The target is a 4'-phosphopantetheinyl transferase family protein from Capnocytophaga granulosa.

Target sequence: GIDIERCTPRILRLAPRFTPWQAPPDMDELTQIQAYTQLWTIKEALYKIANQPSVRFYEDLQIPHFQALAPHQQALIIHPEGDKVYEVQSFFWEGYIWSMTSEK

Starting nanobody, numbered sequentially along the chain like the target: EVQLVESGGGVVQPGGSLRLSCAASGSVVGVIFDAWYRQAPGKQRELVALILSDDRPLSADSVKGRFTISRVNAKDTVYLQMNSLRPEDTALYYCYMVRSSSRRFVEYWGQGTLVTVSS

Folding the sequences together gives this model.
């Protein structure tokens, strides 16, 4: 899957609704906006791969050990029969962030 | 093996227009996104425009309103329409395609087509 978003401060207001991750207290606001936007694009890309309306955005689409602004990391979709792990690649360009997900 | 072939580069006066095209030499499936990059002498390669698998186009701020990326999926062809060209647009322009194959991302780069904007 793939998702692209423009970085705006609005993501900070939305963050508690989609992720339990909290930015370190010394991270500046612009970087926080980028990190939460990255998280959102990863979850949206996972949601598109899951292709099921019953998938819970907050609970089932996880990025364990999220590394803010890392271009590569792993994410997973939680499933009762066993979690499925995905490779994630994120791109950062002119106030946009997009993330691509593929199976491990 | 798939190869990308760019064309449409050349010399043009300021304010002129060019249309770059990029065609894949083989069948490519699993579109993720396509893009155009450019590299001016002495500078790093920079992303100029991209188009997602749903045909949503985006352009860099420096070329917004002047450059438009488009794609014709039936021909595996990507275009860059360049209008109101400026001397600072002089660069080698590269086509870039990302595809999904066998559950992995595969990247394809063109060899580049030269655009020179001078009076």
């Amino acid at each position: 899957g793939i998702d692209i978003e423009r970085c705006t401060p609005r993501i900070l207001r939305l963050a508690p609704r989609f992720t339990p991750w909290q930015a370190p207290p010394d991270m500046d606001e612009l970087t926080q906006i980028q990190a939460y936007t990255q998280l959102w694009t990863i979850k949206e890309a996972l949601y598109k791969i899951a292709n099921q309306p019953s998938v819970r955005f907050y609970e089932d689409l996880q990025i364990p050990h999220f590394q803010a602004l890392a271009p590569h990391q792993q994410a997973l979709i939680i499933h009762p029969e066993g979690d499925k792990v995905y490779e994630v690649q994120s791109f950062f360009w002119e106030g946009y962030i997009w993330s691509m997900t593929s199976e491990k | 093996e798939v190869q990308l072939v760019e064309s449409g580069g050349g010399v043009v006066q300021p304010g002129g227009s060019l249309r770059l095209s990029c065609a894949a030499s083989g069948s490519v499936v699993g579109v993720i996104f396509d893009a155009w990059y450019r590299q001016a002498p002495g500078k790093q390669r920079e992303l100029v425009a991209l188009i997602l698998s749903d045909d949503r186009p985006l352009s860099a701020d420096s070329v917004k309103g002047r450059f438009t990326i488009s794609r014709v999926n039936a021909k595996d062809t990507v275009y860059l329409q360049m209008n109101s060209l400026r001397p600072e647009d002089t660069a080698l322009y590269y086509c870039y395609m990302v595809r999904s194959s066998s559950r992995r991302f595969v990247e394809y780069w063109g060899q580049g087509t030269l655009v020179t904007v001078s009076s």

All structures here were computed, and each change in binding is a model's judgment of that variant's interface, not a measurement.

The first variant combined D34M in CDR1 with R103G in CDR3, and it was predicted to bind worse than the starting design. The binder's D34 had made no steady contact with the target, while its R103 had lain against the target's E103 and formed a salt bridge with it. Glycine cannot make that charge pair, but the variant had no reliable pose, and neither mutation could be singled out.

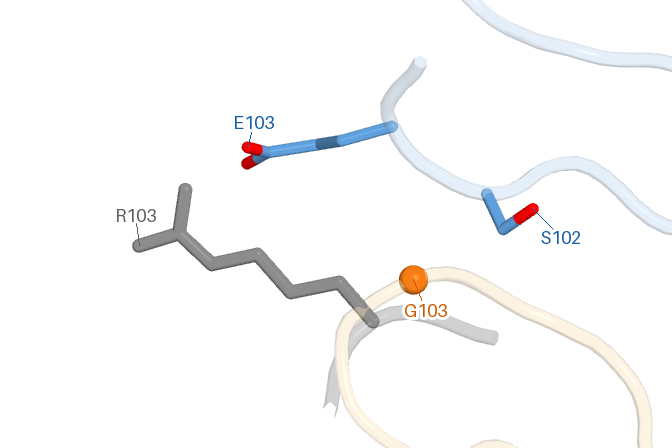
R103G near the target's S102 and E103, with the variant laid onto the earlier pose, the old side chain in gray, the new in orange and target residues in blue. Only one of the repeated predictions is pictured each time, with dashes for its possible hydrogen bonds; the discussion ignores those that don't recur across predictions.

L52A, alone in CDR2, weakened the modelled interaction. The leucine had rested on I4 in the target's N-terminal strand. The model could not place the alanine variant with confidence, but a methyl group was probably too short to cover this hydrophobic spot.

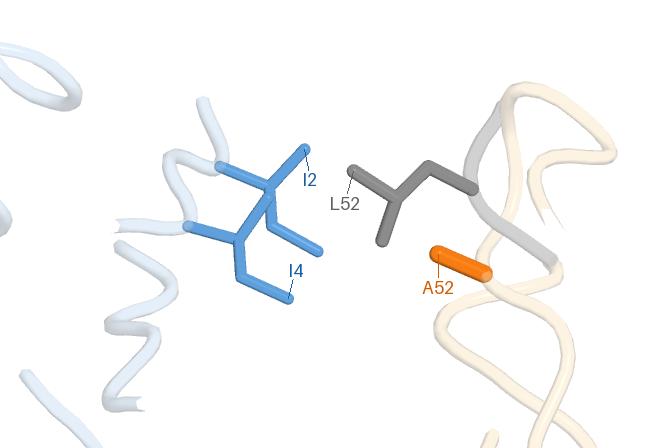
L52A beside the target's I2 and I4.

With I32L and F33N in CDR1 and L52S in CDR2, computed binding went down. The binder's I32 had packed against the target's I2 and M100, F33 against those two plus F91 and W98, and L52 against I4. No dependable pose emerged. Putting two small polar side chains against so hydrophobic a surface was a plausible cause, though the mutations were not separated.

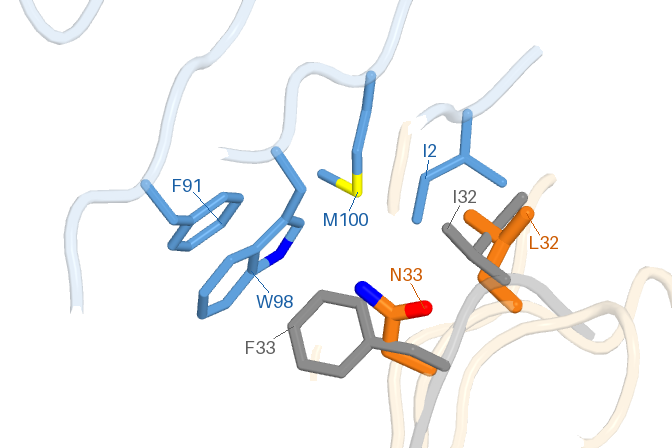
F33N and I32L, laid onto the earlier pose, with the target's I2, F91, W98 and M100.

A variant carrying L58F, R103Y and F105V ranked worse than the starting design. In CDR2, L58 had sat among the target's I4, W93 and Y96, and in CDR3, F105 had lain along the target strand from M100 to S102. The mutations enlarged the first side chain, shrank the second and removed the salt bridge from the binder's R103. With the pose uncertain, it was unclear which mattered.

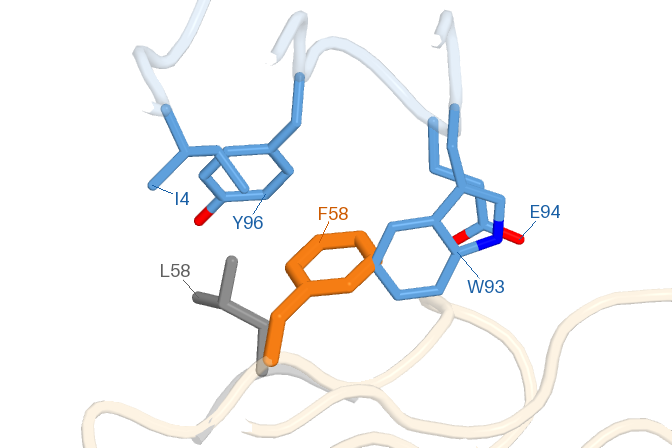
L58F, laid onto the earlier pose, among the target's I4, W93, E94 and Y96.

Pairing L52M with F105Y was predicted to destabilize the complex. Both were modest chemical changes: a more flexible chain where leucine had met the target's I4, and an added hydroxyl on the ring that had covered its M100, T101 and S102. The variant could not be placed reliably, so its contacts offered no explanation.

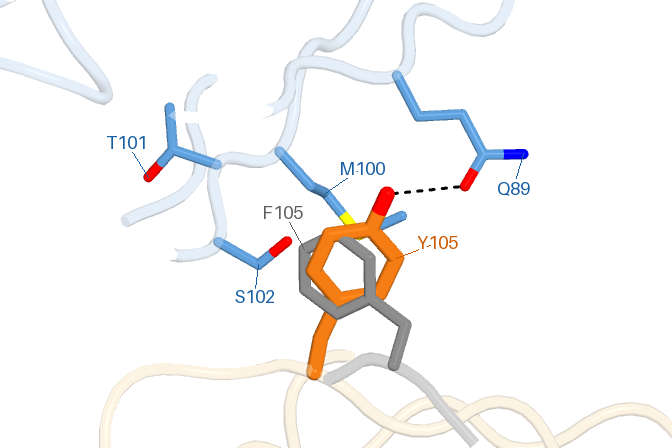
F105Y beside the target's Q89, M100, T101 and S102.

Three CDR3 mutations, V98L, R103H and F105Q, together lowered computed binding. The binder's V98 and F105 had both touched the target's M100, and R103 had paired with its E103. The pose was again uncertain. A polar glutamine may have been a poor cover for the methionine, although any of the three could have contributed.

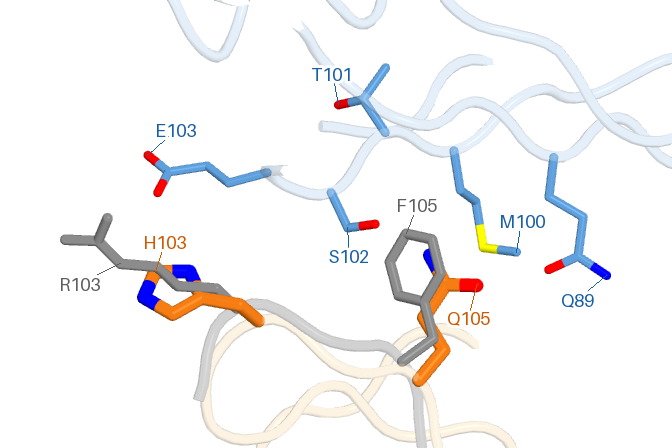
F105Q and R103H with the target's Q89 and M100 through E103.

S53D in CDR2 and S100M in CDR3 strengthened the modelled interaction, and this variant became the current lead. Binder position 53 only grazed the target's I2, whether as serine or as aspartate. At binder position 100, serine had made no steady contact, whereas the longer methionine reached the target's S102. That added packing was the visible difference, but neither mutation was tested alone.

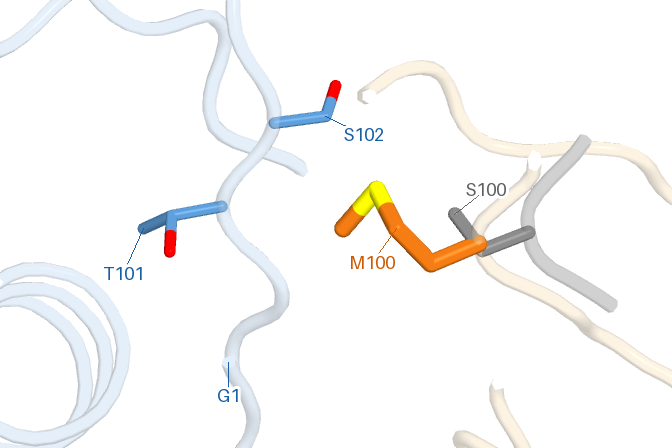
S100M near the target's G1, T101 and S102.

D34M, now made by itself on the current lead, was predicted to bind worse. The aspartate had no stable contact with the target and the variant had no trustworthy pose, so contacts did not explain the result. D34 may instead help shape the binder's own CDR1. The result also suggested that D34M could have accounted for the first variant's decline.

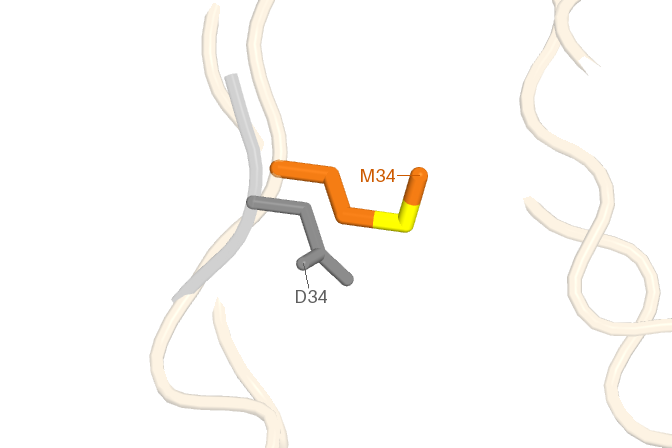
D34M, with no target residue close enough to be drawn.

The single mutation L52I raised computed binding and was carried forward. Leucine had touched only the target's I4, while isoleucine touched I2, I4 and W98. Elsewhere, the binder's I32, F33 and V98 lost their packing against the target's M100. Since the two side chains are the same size, shape was the likely reason for the gain: branching close to the backbone seemed to suit the strand surface around I2 and I4.

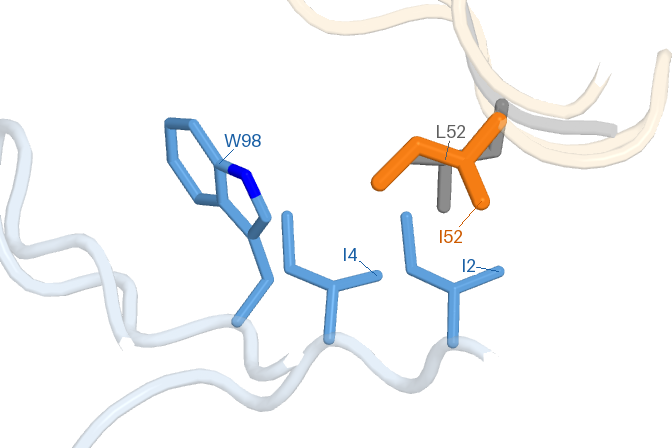
L52I against the target's I2, I4 and W98.

The combination of I52D, R103K and F105K ranked far worse than the current lead. It put a negative charge where the binder's I52 had met the target's I2, I4 and W98, and a positive one where F105 had covered M100 through S102. Lysine kept the charge of R103, which had paired with the target's E103 but also sat near its like-charged K84. No credible pose was found. The cost of stripping water from charges at hydrophobic contacts was a likely contributor.

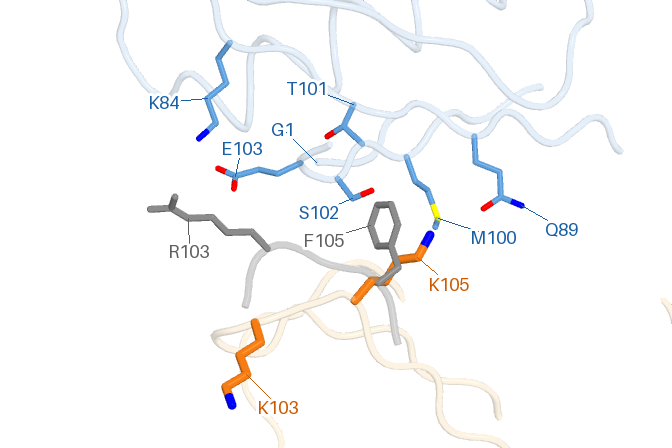
F105K and R103K with the target's G1, K84, Q89 and M100 through E103.

With I52W, R103H and F105Y, the modelled interaction became much weaker. Tryptophan is far bulkier than the isoleucine that had fitted against the target's I2, I4 and W98, and crowding there was a reasonable guess. However, the pose was unresolved, and both CDR3 mutations, at the contacts with the target's M100 through E103, had already appeared in variants that ranked worse.

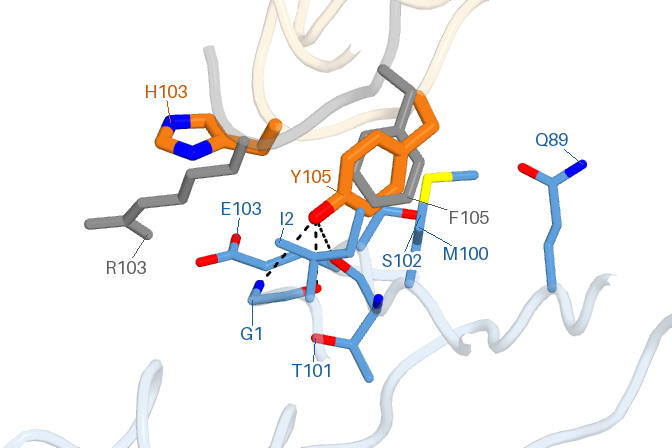
F105Y and R103H with the target's G1, I2, Q89 and M100 through E103.

S59V in CDR2 and R104D in CDR3 were predicted to destabilize the complex. The binder's S59 had brushed the target's W93 and E94, and valine kept no steady contact. R104 had lightly touched the target's E103, while aspartate instead grazed its H72 and M100. The whole binder shifted: F33 gained packing on the target's F91 and F105 on Q89, while D61 lost its packing on E94. The new contacts evidently did not make up for the other changes.

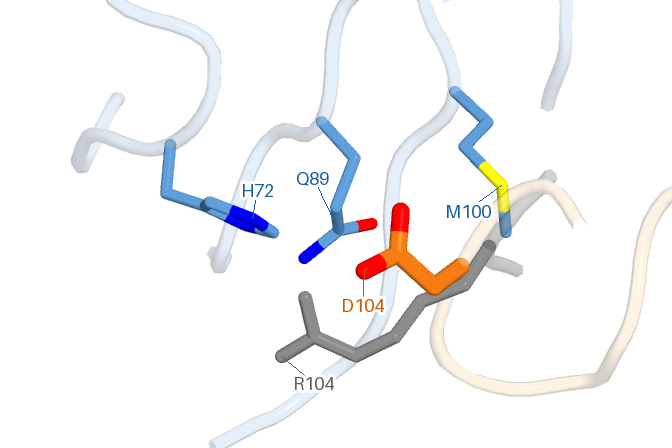
R104D near the target's H72, Q89 and M100, with the old binder laid onto the new pose.

Computed binding fell sharply with F33E, D53N and L58A. In the current lead, the binder's F33 had packed against the target's W98 and L58 against Y96, while D53 lay at the fringe of I2 and K48. The variant gave no clear pose. A charge facing the tryptophan, a shortened side chain beside the tyrosine and a lost negative charge near the lysine were all possible costs.

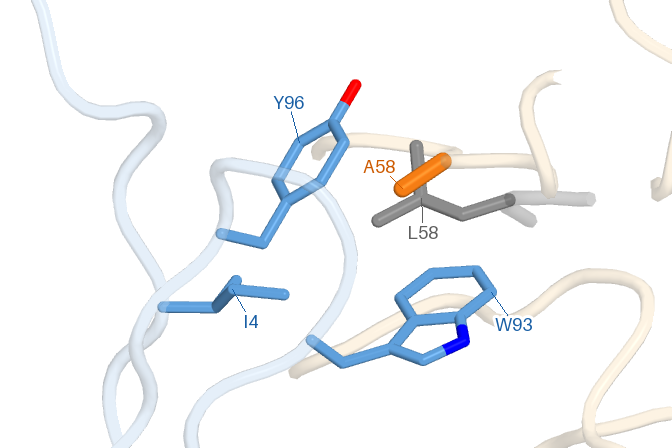
L58A beside the target's I4, W93 and Y96.

L58I with R103I left computed binding about the same, and the current lead was kept. At binder position 58, isoleucine extended the contact from the target's Y96 alone to I4, W93 and Y96. At position 103, it gave up the salt bridge and backbone hydrogen bond to the target's E103, along with the closeness to K84, and only skimmed S102 and E103. A gain may have offset a loss, or neither may have mattered much.

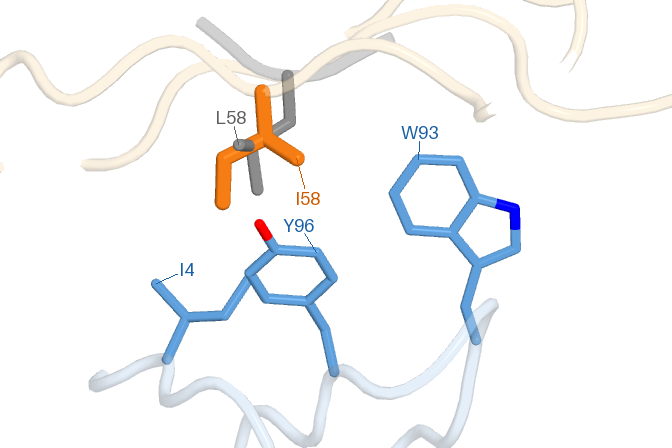
L58I among the target's I4, W93 and Y96.

F33L together with L58V was predicted to bind better, and both entered the current lead. The binder's L33 kept the contact with the target's W98 and added I2, while V58 reached I4 and W93 as well as Y96. Nearby in CDR2, D53 settled against the target's I2, D54 formed a salt bridge with K48 on a target helix, and R56 formed one with D3. The binder's L50 lost its packing on W93, and I52 its packing on W98. The smaller hydrophobic side chains may have let CDR2 seat more closely, though the credit belonged to the pair.

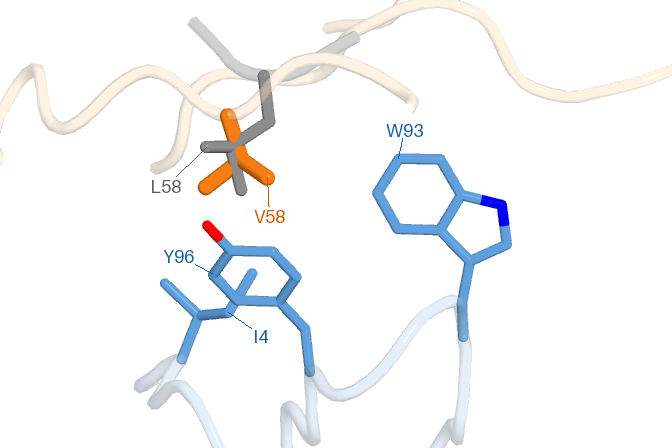
L58V among the target's I4, W93 and Y96.

A variant with I32L, P57A and R103G ranked better and became the current lead. The binder's L32 kept the contact with the target's I2 and exchanged M100 for G1, while V98 regained its packing on that methionine. Position 57 in CDR2 made no steady contact before or after. G103 lost the salt bridge to the target's E103 but formed a backbone-to-backbone hydrogen bond with it, and no longer held a positive charge near K84. The salt bridge was therefore dispensable in this setting, although the gain could not be assigned to one mutation.

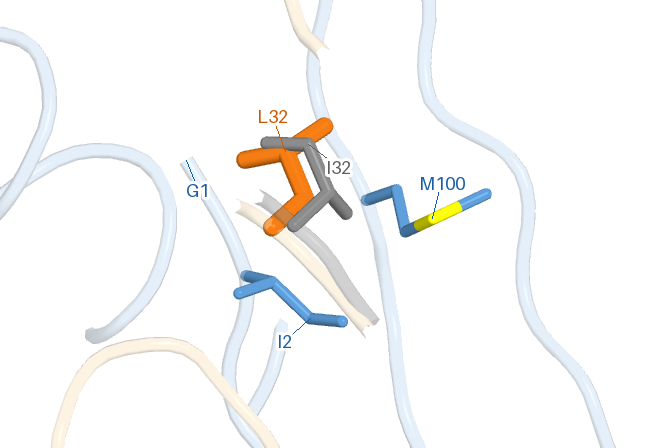
I32L with the target's G1, I2 and M100.

S59D made no appreciable difference to the modelled interaction and was not kept. Like the serine, the binder's aspartate only brushed the target's W93 and E94. The contact was probably too peripheral for the added charge to matter.

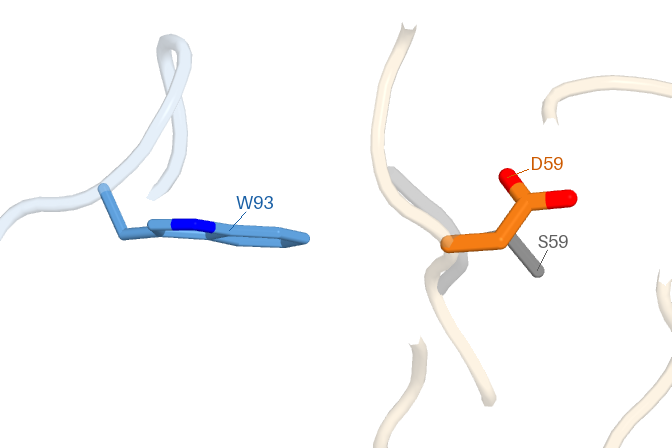
S59D beside the target's W93.

V29S, R104K and F105L together were predicted to stabilize the complex, and all three were retained. Binder position 29 in CDR1 stayed without a steady contact, and K104 grazed the target's S102 as arginine had. L105 still packed on the target's M100 and S102 but no longer on T101. The contacts did not explain the improvement, but they showed that this site could be covered without an aromatic ring.

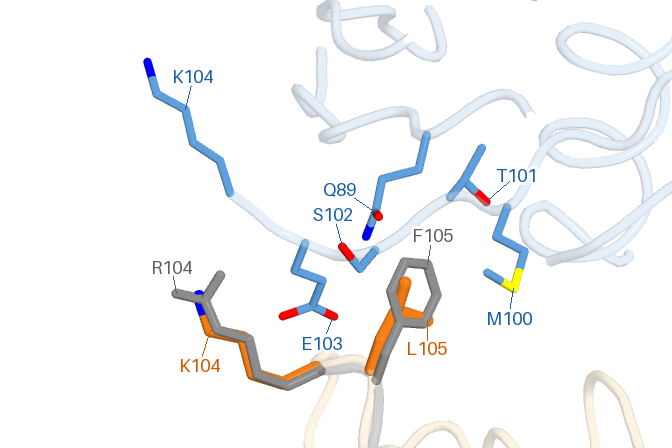
F105L and R104K with the target's Q89 and M100 through K104.

That variant was the best overall. It ranked far better than the starting design and had a confidently predicted interface, carrying V29S, I32L, F33L, L52I, S53D, P57A, L58V, S100M, R103G, R104K and F105L.

Final design: EVQLVESGGGVVQPGGSLRLSCAASGSVSGVLLDAWYRQAPGKQRELVALIIDDDRAVSADSVKGRFTISRVNAKDTVYLQMNSLRPEDTALYYCYMVRMSSGKLVEYWGQGTLVTVSS

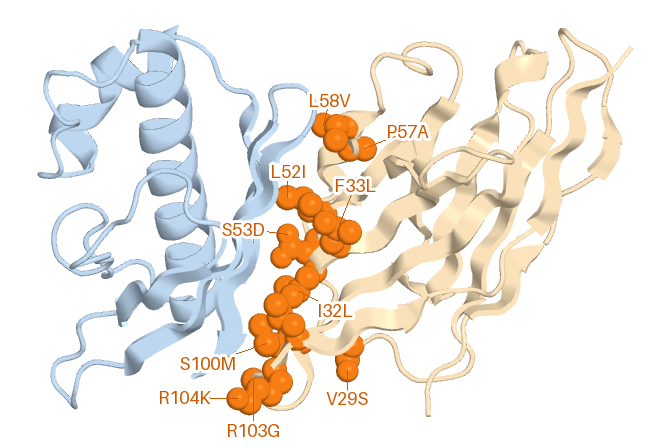
The final complex, with the target in pale blue, the binder in pale orange and the side chains that differ from the start as orange spheres.

For this target, the predictions favored medium-sized aliphatic side chains over the strand surface formed by I2, I4, W93, Y96, W98 and M100. The clearest case was isoleucine at binder position 52, the only single mutation to improve the ranking. Around it, the binder's L32 and L33 covered the target's I2, V58 sat among I4, W93 and Y96, and the unchanged L47, L50 and A60 helped cover W93 and W98. In CDR3, V98 and L105 covered the target's M100, and the binder's own M100 reached S102.

Charges were favored at the rim of this patch. In the final model, the binder's D53 and D54 paired with the target's K48, and R56 paired with D3 and E5 while hydrogen bonding to the backbone of I4. Backbone hydrogen bonds also linked the binder's D61 to the target's E94 and its G103 to E103, where no arginine was needed.

The predictions argued against shrinking binder position 52 to alanine and against replacing D34 with methionine, despite its lack of target contact. Variants with polar or charged residues at binder positions 33, 52 or 105, or with larger aromatics at 52 or 58, also ranked worse, though that evidence came only from combined mutations.